The target was an epoxide hydrolase N-terminal domain-containing protein from Dikarya, and the sequence used may represent only one domain of it. The binding site combined a helical surface rich in aromatic and aliphatic residues, glycine-rich loops, and a hydrophobic region around a set of strands.

Target sequence: MMTTPTSFQINIPESSIKSLHDKLSLATFPDELTDANWELGAPLSHVKRLSEYWHNGFDWRAQEAKLNKLPQFKSKIATEKFGELDVHFVHEKSKVDGAIPLLFVHGWPGSFIEVTKLLPILTAGSETQPAFHVVAPSLPGFGFSDGPKERGFGLKQHAETVHNLMLSLGYDEYGMSNSSILSPC

Starting minibinder, 69 residues: SDEEVEILRQKMVGARLARLLGLTQDETAIVVSALLNDLVPESPERLRRIARLIGDAARGDPDIWVGRN

Folding the sequences together gives this model.
Amino acid sequence: MMTTPTSFQINIPESSIKSLHDKLSLATFPDELTDANWELGAPLSHVKRLSEYWHNGFDWRAQEAKLNKLPQFKSKIATEKFGELDVHFVHEKSKVDGAIPLLFVHGWPGSFIEVTKLLPILTAGSETQPAFHVVAPSLPGFGFSDGPKERGFGLKQHAETVHNLMLSLGYDEYGMSNSSILSPC
Amino acid sequence: SDEEVEILRQKMVGARLARLLGLTQDETAIVVSALLNDLVPESPERLRRIARLIGDAARGDPDIWVGRN
């Protein structure tokens, strides 16, 4: 209900990057989990190997620059009982007349980044498929949105937040997709 | 769906790492971004199939639409 969206660029502080680097360099993993298979969740040996890659090989500033080519915004979105949260989202408008507003909700675990490879396809449409104006928020507590400030913020409040976001953009009718649709097989 | 299983595995790795290391929200965003960049590349066929499912819902199934009323 509130407010005009403010243009947004991701700019993670160097202190956060250094903090992650330090946490990865000091990490200790229990030995008994190094041989666990995927039946117990992610094997710790796999986690450890990828942690070492992220510590030494991943260039966040390059990724940040790539993401910042997307049209990103923040809006203050209120829920009935939980006040306002600053919600980050991508809003990619189609150039096609009559394009349909589409809310894309990332999964748990997940990130708004899940939409990035779909954006060109969804905004272009085709002779057999409609084109979409795509809105892809970071859910509260994920990515670049504020986290909930009070206990009891659950699935209902997440739904209310993203609905109120769409209304604030003038989209009183829209389609919704989520990460479950991304794995239909 | 080997691609779908691998995507889920990568997301689970990120979540577990965040819990084990007590990552802040910013730190978690970096880690998840790295995982999604390094996911087994989604095939163009899978991406088109997902887009087709979304388009089919928009054309043919009003029960999926939110905020329509």

The binder had three helices and a trailing loop. Each step made one or more changes to the current lead, the best design up to that point, and was compared with it. All structures and outcomes were computational predictions, and no affinity was measured.

Step 1 made the change I64F in the binder's trailing loop, where I64 only grazed target M176. The variant was predicted to bind far more tightly than the starting design and became the current lead. F64 lay against target L102, F132, G175 and M176 and formed a main-chain hydrogen bond with M176. The larger ring probably reached hydrophobic surface that isoleucine could not, holding the loop beside the target strand.

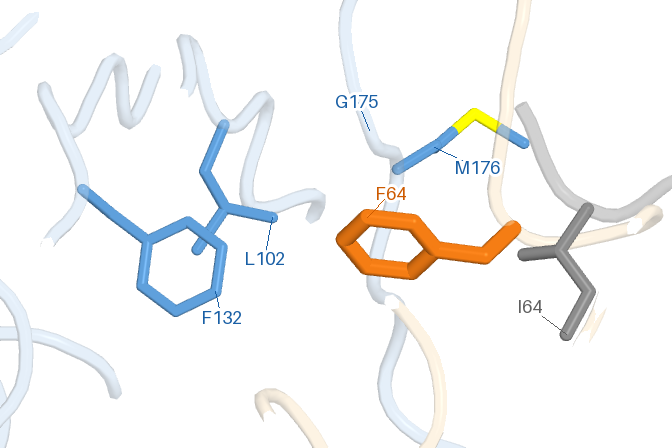
I64F beside target L102, F132, G175 and M176, with the old side chain gray, the new one orange and target residues blue. These views use one predicted model apiece and draw its polar contacts as dashes; only those that persist from model to model count as bonds in the text.

Step 2 combined L23K, in the loop after helix 1, with I50V in helix 3. Binder L23 had touched target L20 and K23, and I50 had touched target L118 and L182. Predicted affinity declined, and the pair was dropped. The new lysine sat near the like charge of target K23, while V50 no longer reached L182. Repulsion, lost packing or both could have been responsible.

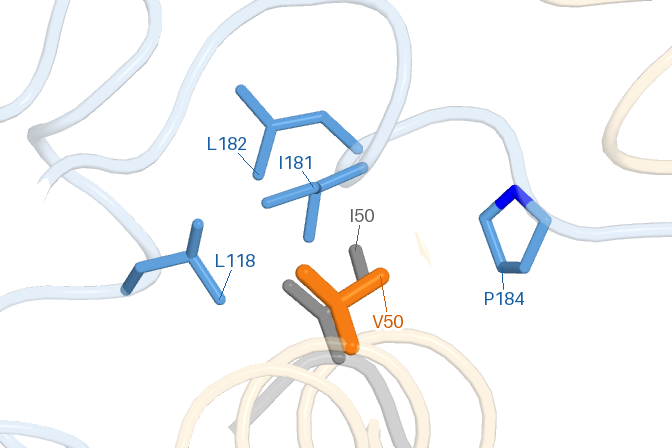
I50V with target L118, I181, L182 and P184.

Step 3 introduced I30A in helix 2, where the isoleucine rested among target I12, L20, W54 and W60. The change disfavored binding in the model and was not kept. A30 made only glancing contact with target S111 and I113, suggesting that a methyl group was too small to engage the hydrophobic cluster.

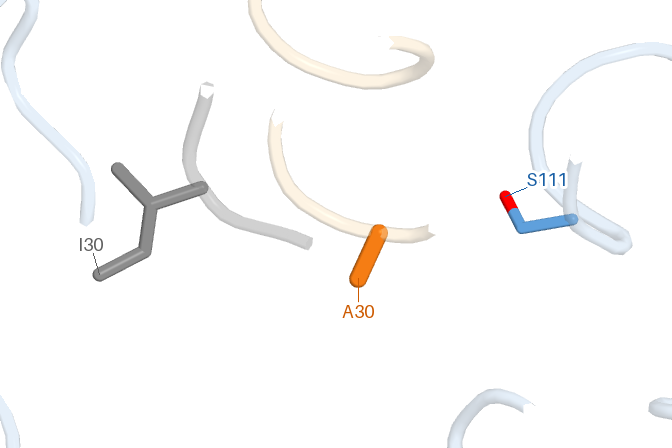
I30A near target S111, with the old binder overlaid on the new pose.

Step 4 tested L39I at a helix 2 position that leaned on target Y53. The variant matched the current lead in predicted binding and was set aside. I39 also touched Y53, so either isomer appeared able to cover the ring.

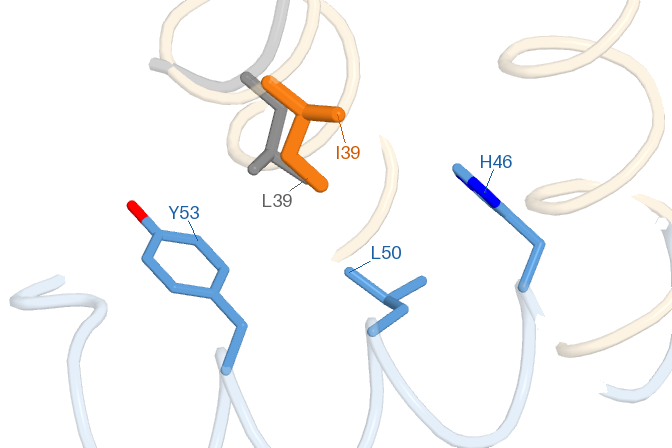
L39I with target H46, L50 and Y53.

Step 5 reversed a charge in helix 1 with E4R, where the glutamate had touched target P184. Predicted binding was indistinguishable from that of the current lead, which stayed in place. R4 met target S183 and hydrogen-bonded to its backbone, apparently trading one loop contact for another of similar value.

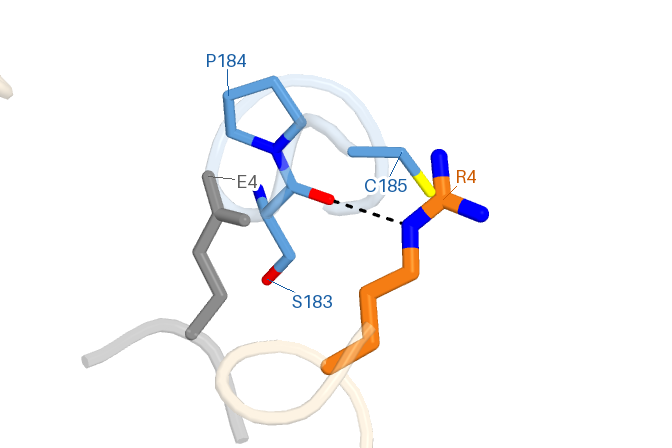
E4R near target S183, P184 and C185, with the old binder overlaid on the new pose.

Step 6 paired L47F in helix 3 with W65Y in the trailing loop. L47 had lain against target K117 and L118, and W65 against target I100 and Y174. Computed affinity held steady, and neither change was retained. F47 kept the same partners, whereas Y65 only brushed the target, and binder R68 gained a salt bridge to target D172. Both changes may have been neutral, or their effects may have cancelled.

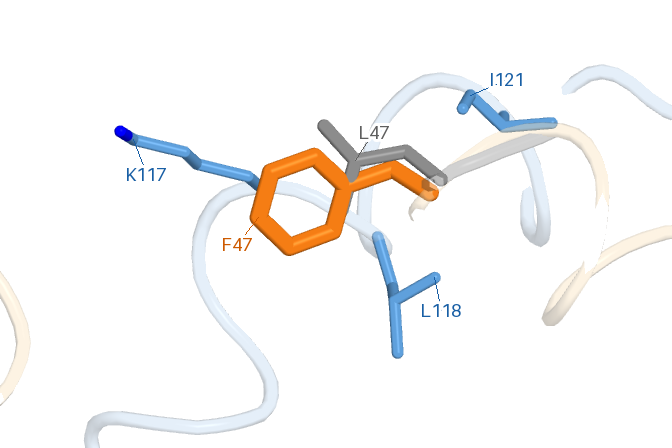
L47F with target K117, L118 and I121.

Step 7 made the change E27W in helix 2. The glutamate had hydrogen-bonded to target S19, touched L20 and formed a salt bridge with K23. The predicted influence on binding was neutral, so E27 remained. W27 spread over target I12, S16, I17, L20 and F144, and this nonpolar contact plausibly made up for the lost polar interactions.

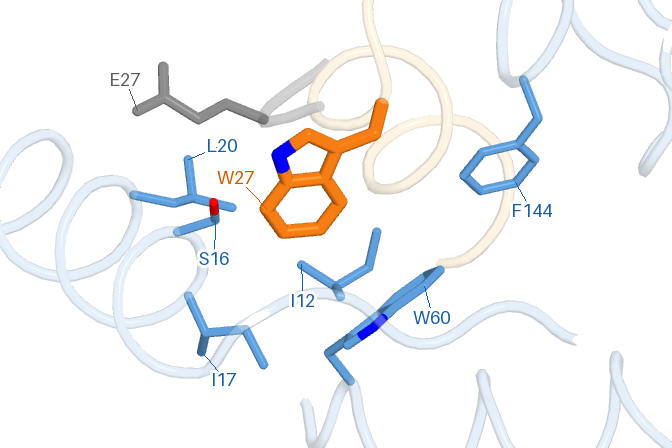
E27W among target I12, S16, I17, L20, W60 and F144, with the old binder overlaid on the new pose.

Step 8 applied A34G in helix 2, removing a methyl group that touched target W54 and F58. The variant stood level with the current lead in the predictions and was not adopted. G34 had only a marginal contact with F58. The methyl group apparently contributed little, and glycine's usual cost to a helix was not evident.

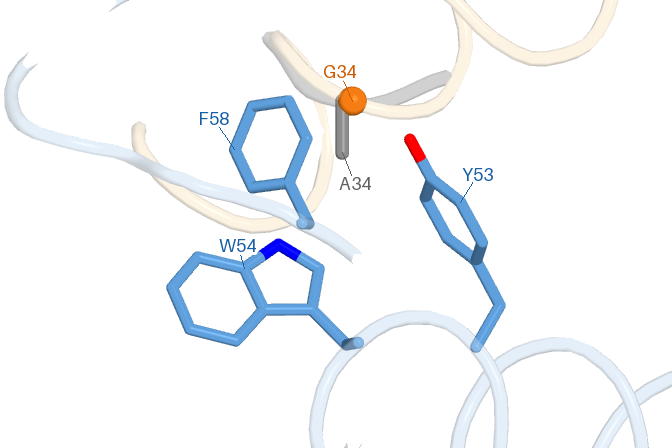
A34G with target Y53, W54 and F58.

Step 9 tested L23Q at the binder loop leucine that contacted target L20 and K23. The variant was predicted to bind more loosely than the current lead and was discarded. Q23 scarcely reached either residue, and the backbone of binder G22 lost its hydrogen bond to target K23, as in step 2. Because glutamine is uncharged, loss of leucine's nonpolar packing offered a better shared explanation for the two steps than repulsion alone.

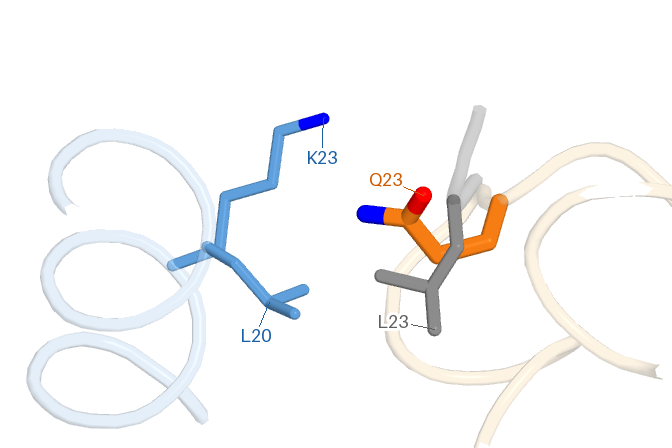
L23Q with target L20 and K23.

Step 10 introduced V31Y in helix 2, where the valine touched target L20. Predicted affinity improved, and this variant became the current lead. Y31 retained L20 and extended to target W54 and W60, while binder L17 and L21 also met W54. The ring probably filled space beside the tryptophans that valine had left open.

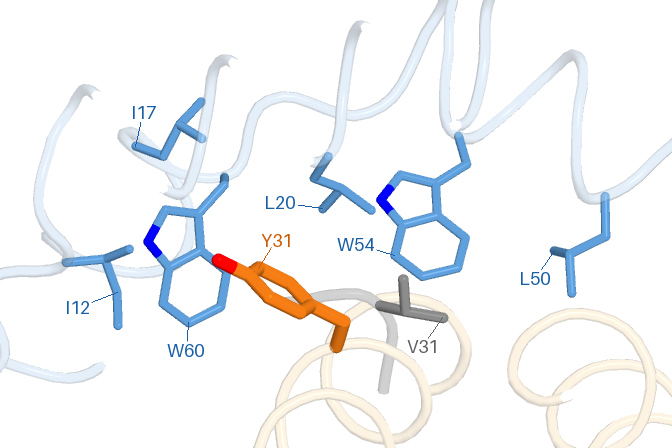
V31Y among target I12, I17, L20, L50, W54 and W60.

Step 11 combined D26R and A29S in helix 2. D26 had hydrogen-bonded to the backbone of target G143, while A29 touched target F142 and bonded to S111 through its own backbone. The pair favored binding in the model and was carried forward. R26 bonded to the backbones of target G143 and S145, and S29 kept alanine's contacts while adding bonds to the backbones of target G110 and G143. Binder E27 also gained a salt bridge with target K23. The accessible main chain of these glycine-rich loops probably suited hydrogen-bond donors, although neither change could be credited separately.

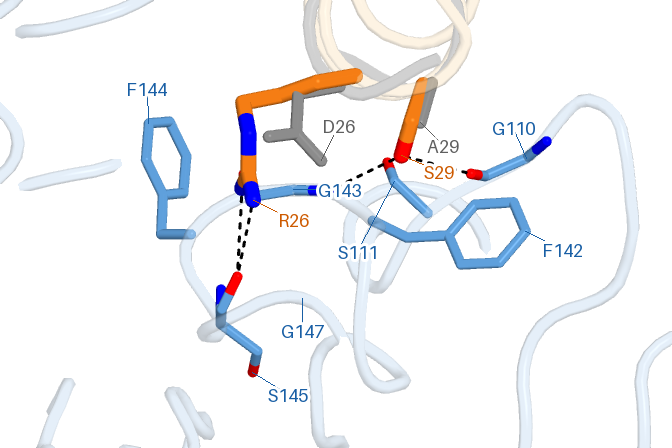
D26R and A29S with target G110, S111, F142, G143, F144, S145 and G147.

Step 12 made the change V66W in the trailing loop, where the valine touched target Y174 and paired with its main chain. The variant equalled the current lead in predicted binding and was not kept. W66 preserved both interactions and also reached target M176. The backbone pairing may have mattered more here than side-chain size.

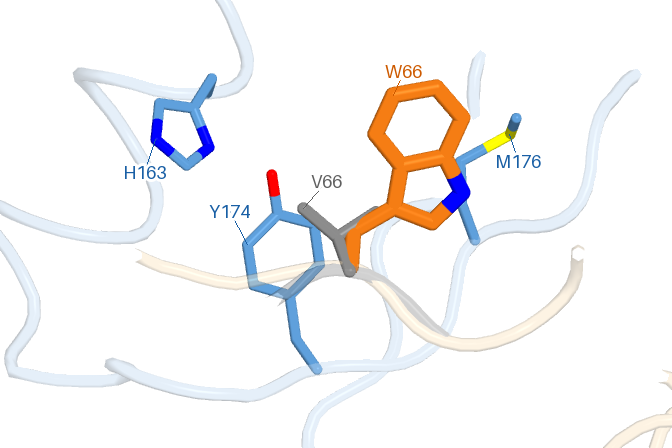
V66W with target H163, Y174 and M176.

Step 13 tested R59T in helix 3, replacing an arginine that hydrogen-bonded to the backbone of target T128. The predictions did not separate the variant from the current lead, which was retained. T59 made no persistent target contact, while the backbone of binder D56 gained a bond to target Q129. The arginine's bond therefore appeared dispensable.

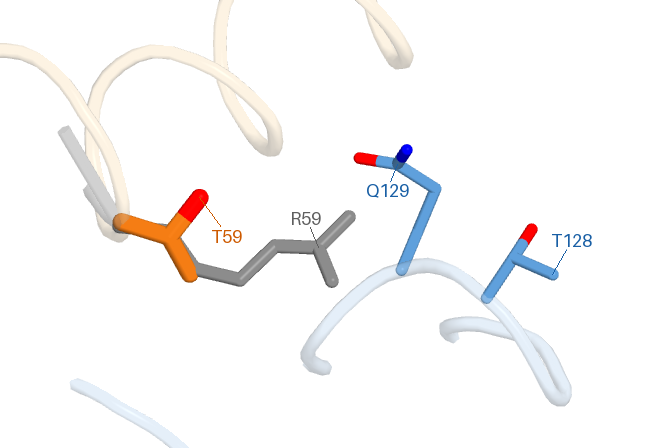
R59T with target T128 and Q129.

Step 14 joined Y31F in helix 2 with R59D in helix 3. Y31 had rested on target L20, W54 and W60, and R59 had bonded to target T128. Modelled affinity was essentially unchanged, and the pair was set aside. F31 kept the tyrosine's partners and added target I12, whereas D59 had no stable partner on the target. This suggested that position 31 relied on its ring more than its hydroxyl group.

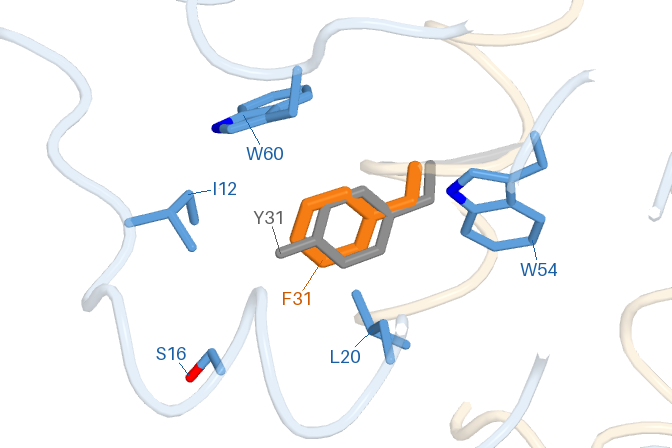
Y31F with target I12, S16, L20, W54 and W60.

Step 15 combined R48N and A58V in helix 3, where R48 skimmed target I121 and A58 touched target F132. Together they had a neutral effect on predicted binding and were not carried forward. N48 remained at the margin, while V58 reached target I100 and P130 as well as F132. The contacts did not explain why the wider packing brought no gain.

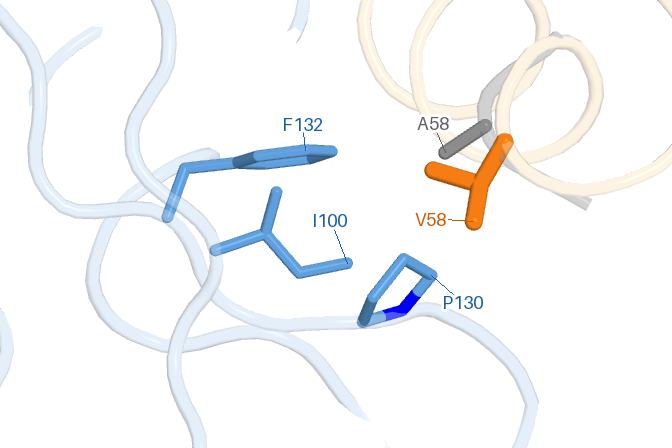
A58V with target I100, P130 and F132.

Step 16 introduced R52L in helix 3, where the arginine lay along target Q129. In the predictions the variant tied with the current lead and did not replace it. L52 largely withdrew from Q129, implying that this contact carried little weight.

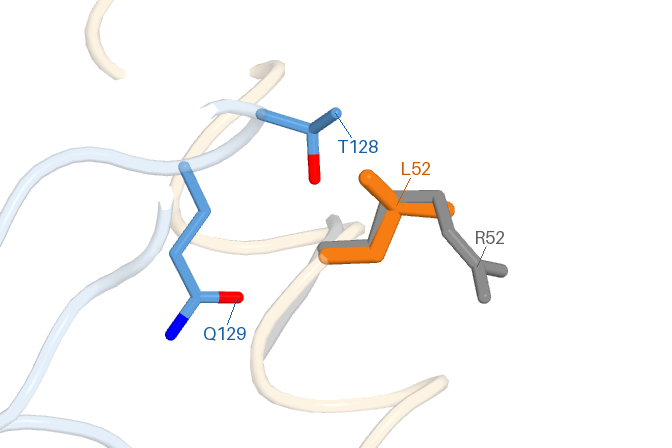
R52L with target T128 and Q129.

Step 17 applied L53M to a helix 3 leucine that touched target I181. The variant was expected to bind about as tightly as the current lead, and L53 stayed. Methionine also contacted I181, consistent with an even exchange between hydrophobic side chains of similar size.

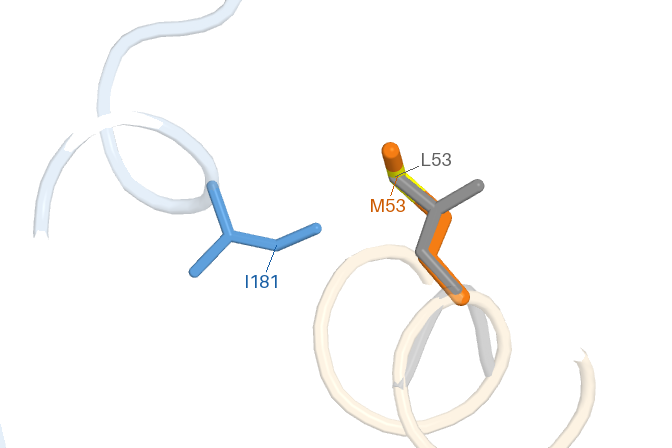
L53M with target I181.

Step 18 paired Q25P with Y31F in helix 2. Q25 had bonded to the backbone of target G141 and touched F142, and Y31 had contacted target L20, W54 and W60. Predicted affinity held steady, and the current lead was unchanged. P25 gave up the hydrogen bond but lay against target W108 and F142, F31 again added target I12, and binder S29 lost its bond to target G110. Proline is often tolerated at the start of a helix, and the added packing may have offset the lost bonds.

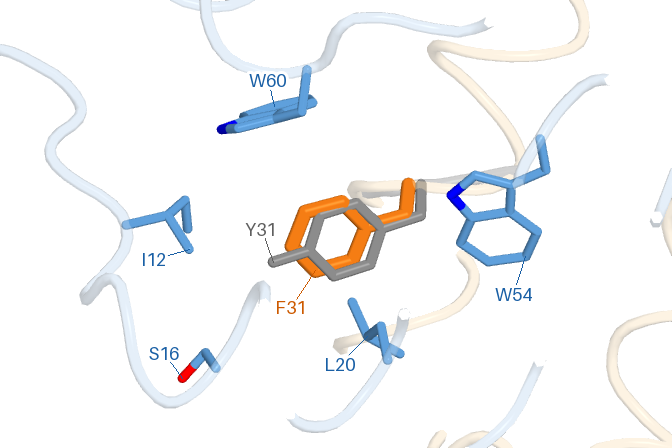
Y31F beside target I12, S16, L20, W54 and W60.

The best design overall came from step 11 and carried I64F, V31Y, D26R and A29S. It ranked far above the starting design in predicted binding, and its interface was modelled with confidence.

Final sequence: SDEEVEILRQKMVGARLARLLGLTQRETSIYVSALLNDLVPESPERLRRIARLIGDAARGDPDFWVGRN

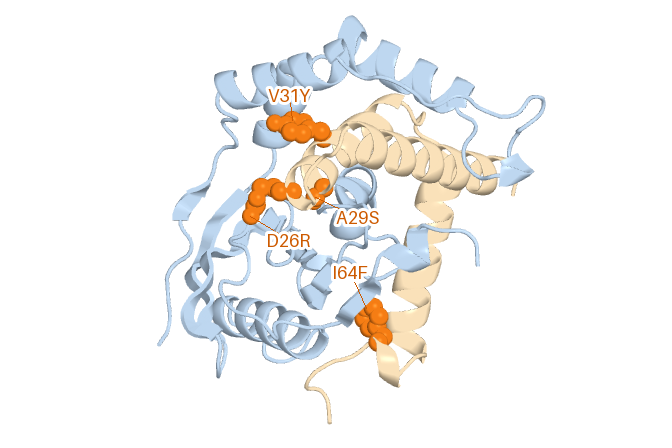
The whole final complex, with the target pale blue, the binder pale orange and side chains that differ from the start as orange spheres.

Taken together, the predictions favored hydrophobic anchors at two regions of the target, supported by hydrogen bonds to its loops. At the strands, they favored phenylalanine at binder position 64, set against target L102, G175 and M176, with the main chain of positions 64 and 66 paired to the target. At the cluster around target L20, W54 and W60, they favored an aromatic ring at binder position 31, a bulky aliphatic side chain at 30 and leucine at 23. Facing the glycine-rich loops, they favored arginine at 26 together with serine at 29, both able to donate hydrogen bonds to the target backbone.

The substitutions to avoid, on the same predictions, were shrinking binder position 30 to alanine and placing a polar residue at 23, including lysine when combined with valine at 50. Binder positions 4, 27, 34, 39, 52, 53, 59 and 66 tolerated the replacements tried without benefiting from them. Extra hydrophobic contact alone was not enough, as the tryptophans at 27 and 66 illustrated, and larger rings were favored where a smaller side chain had fallen short of a hydrophobic patch, at 31 and 64.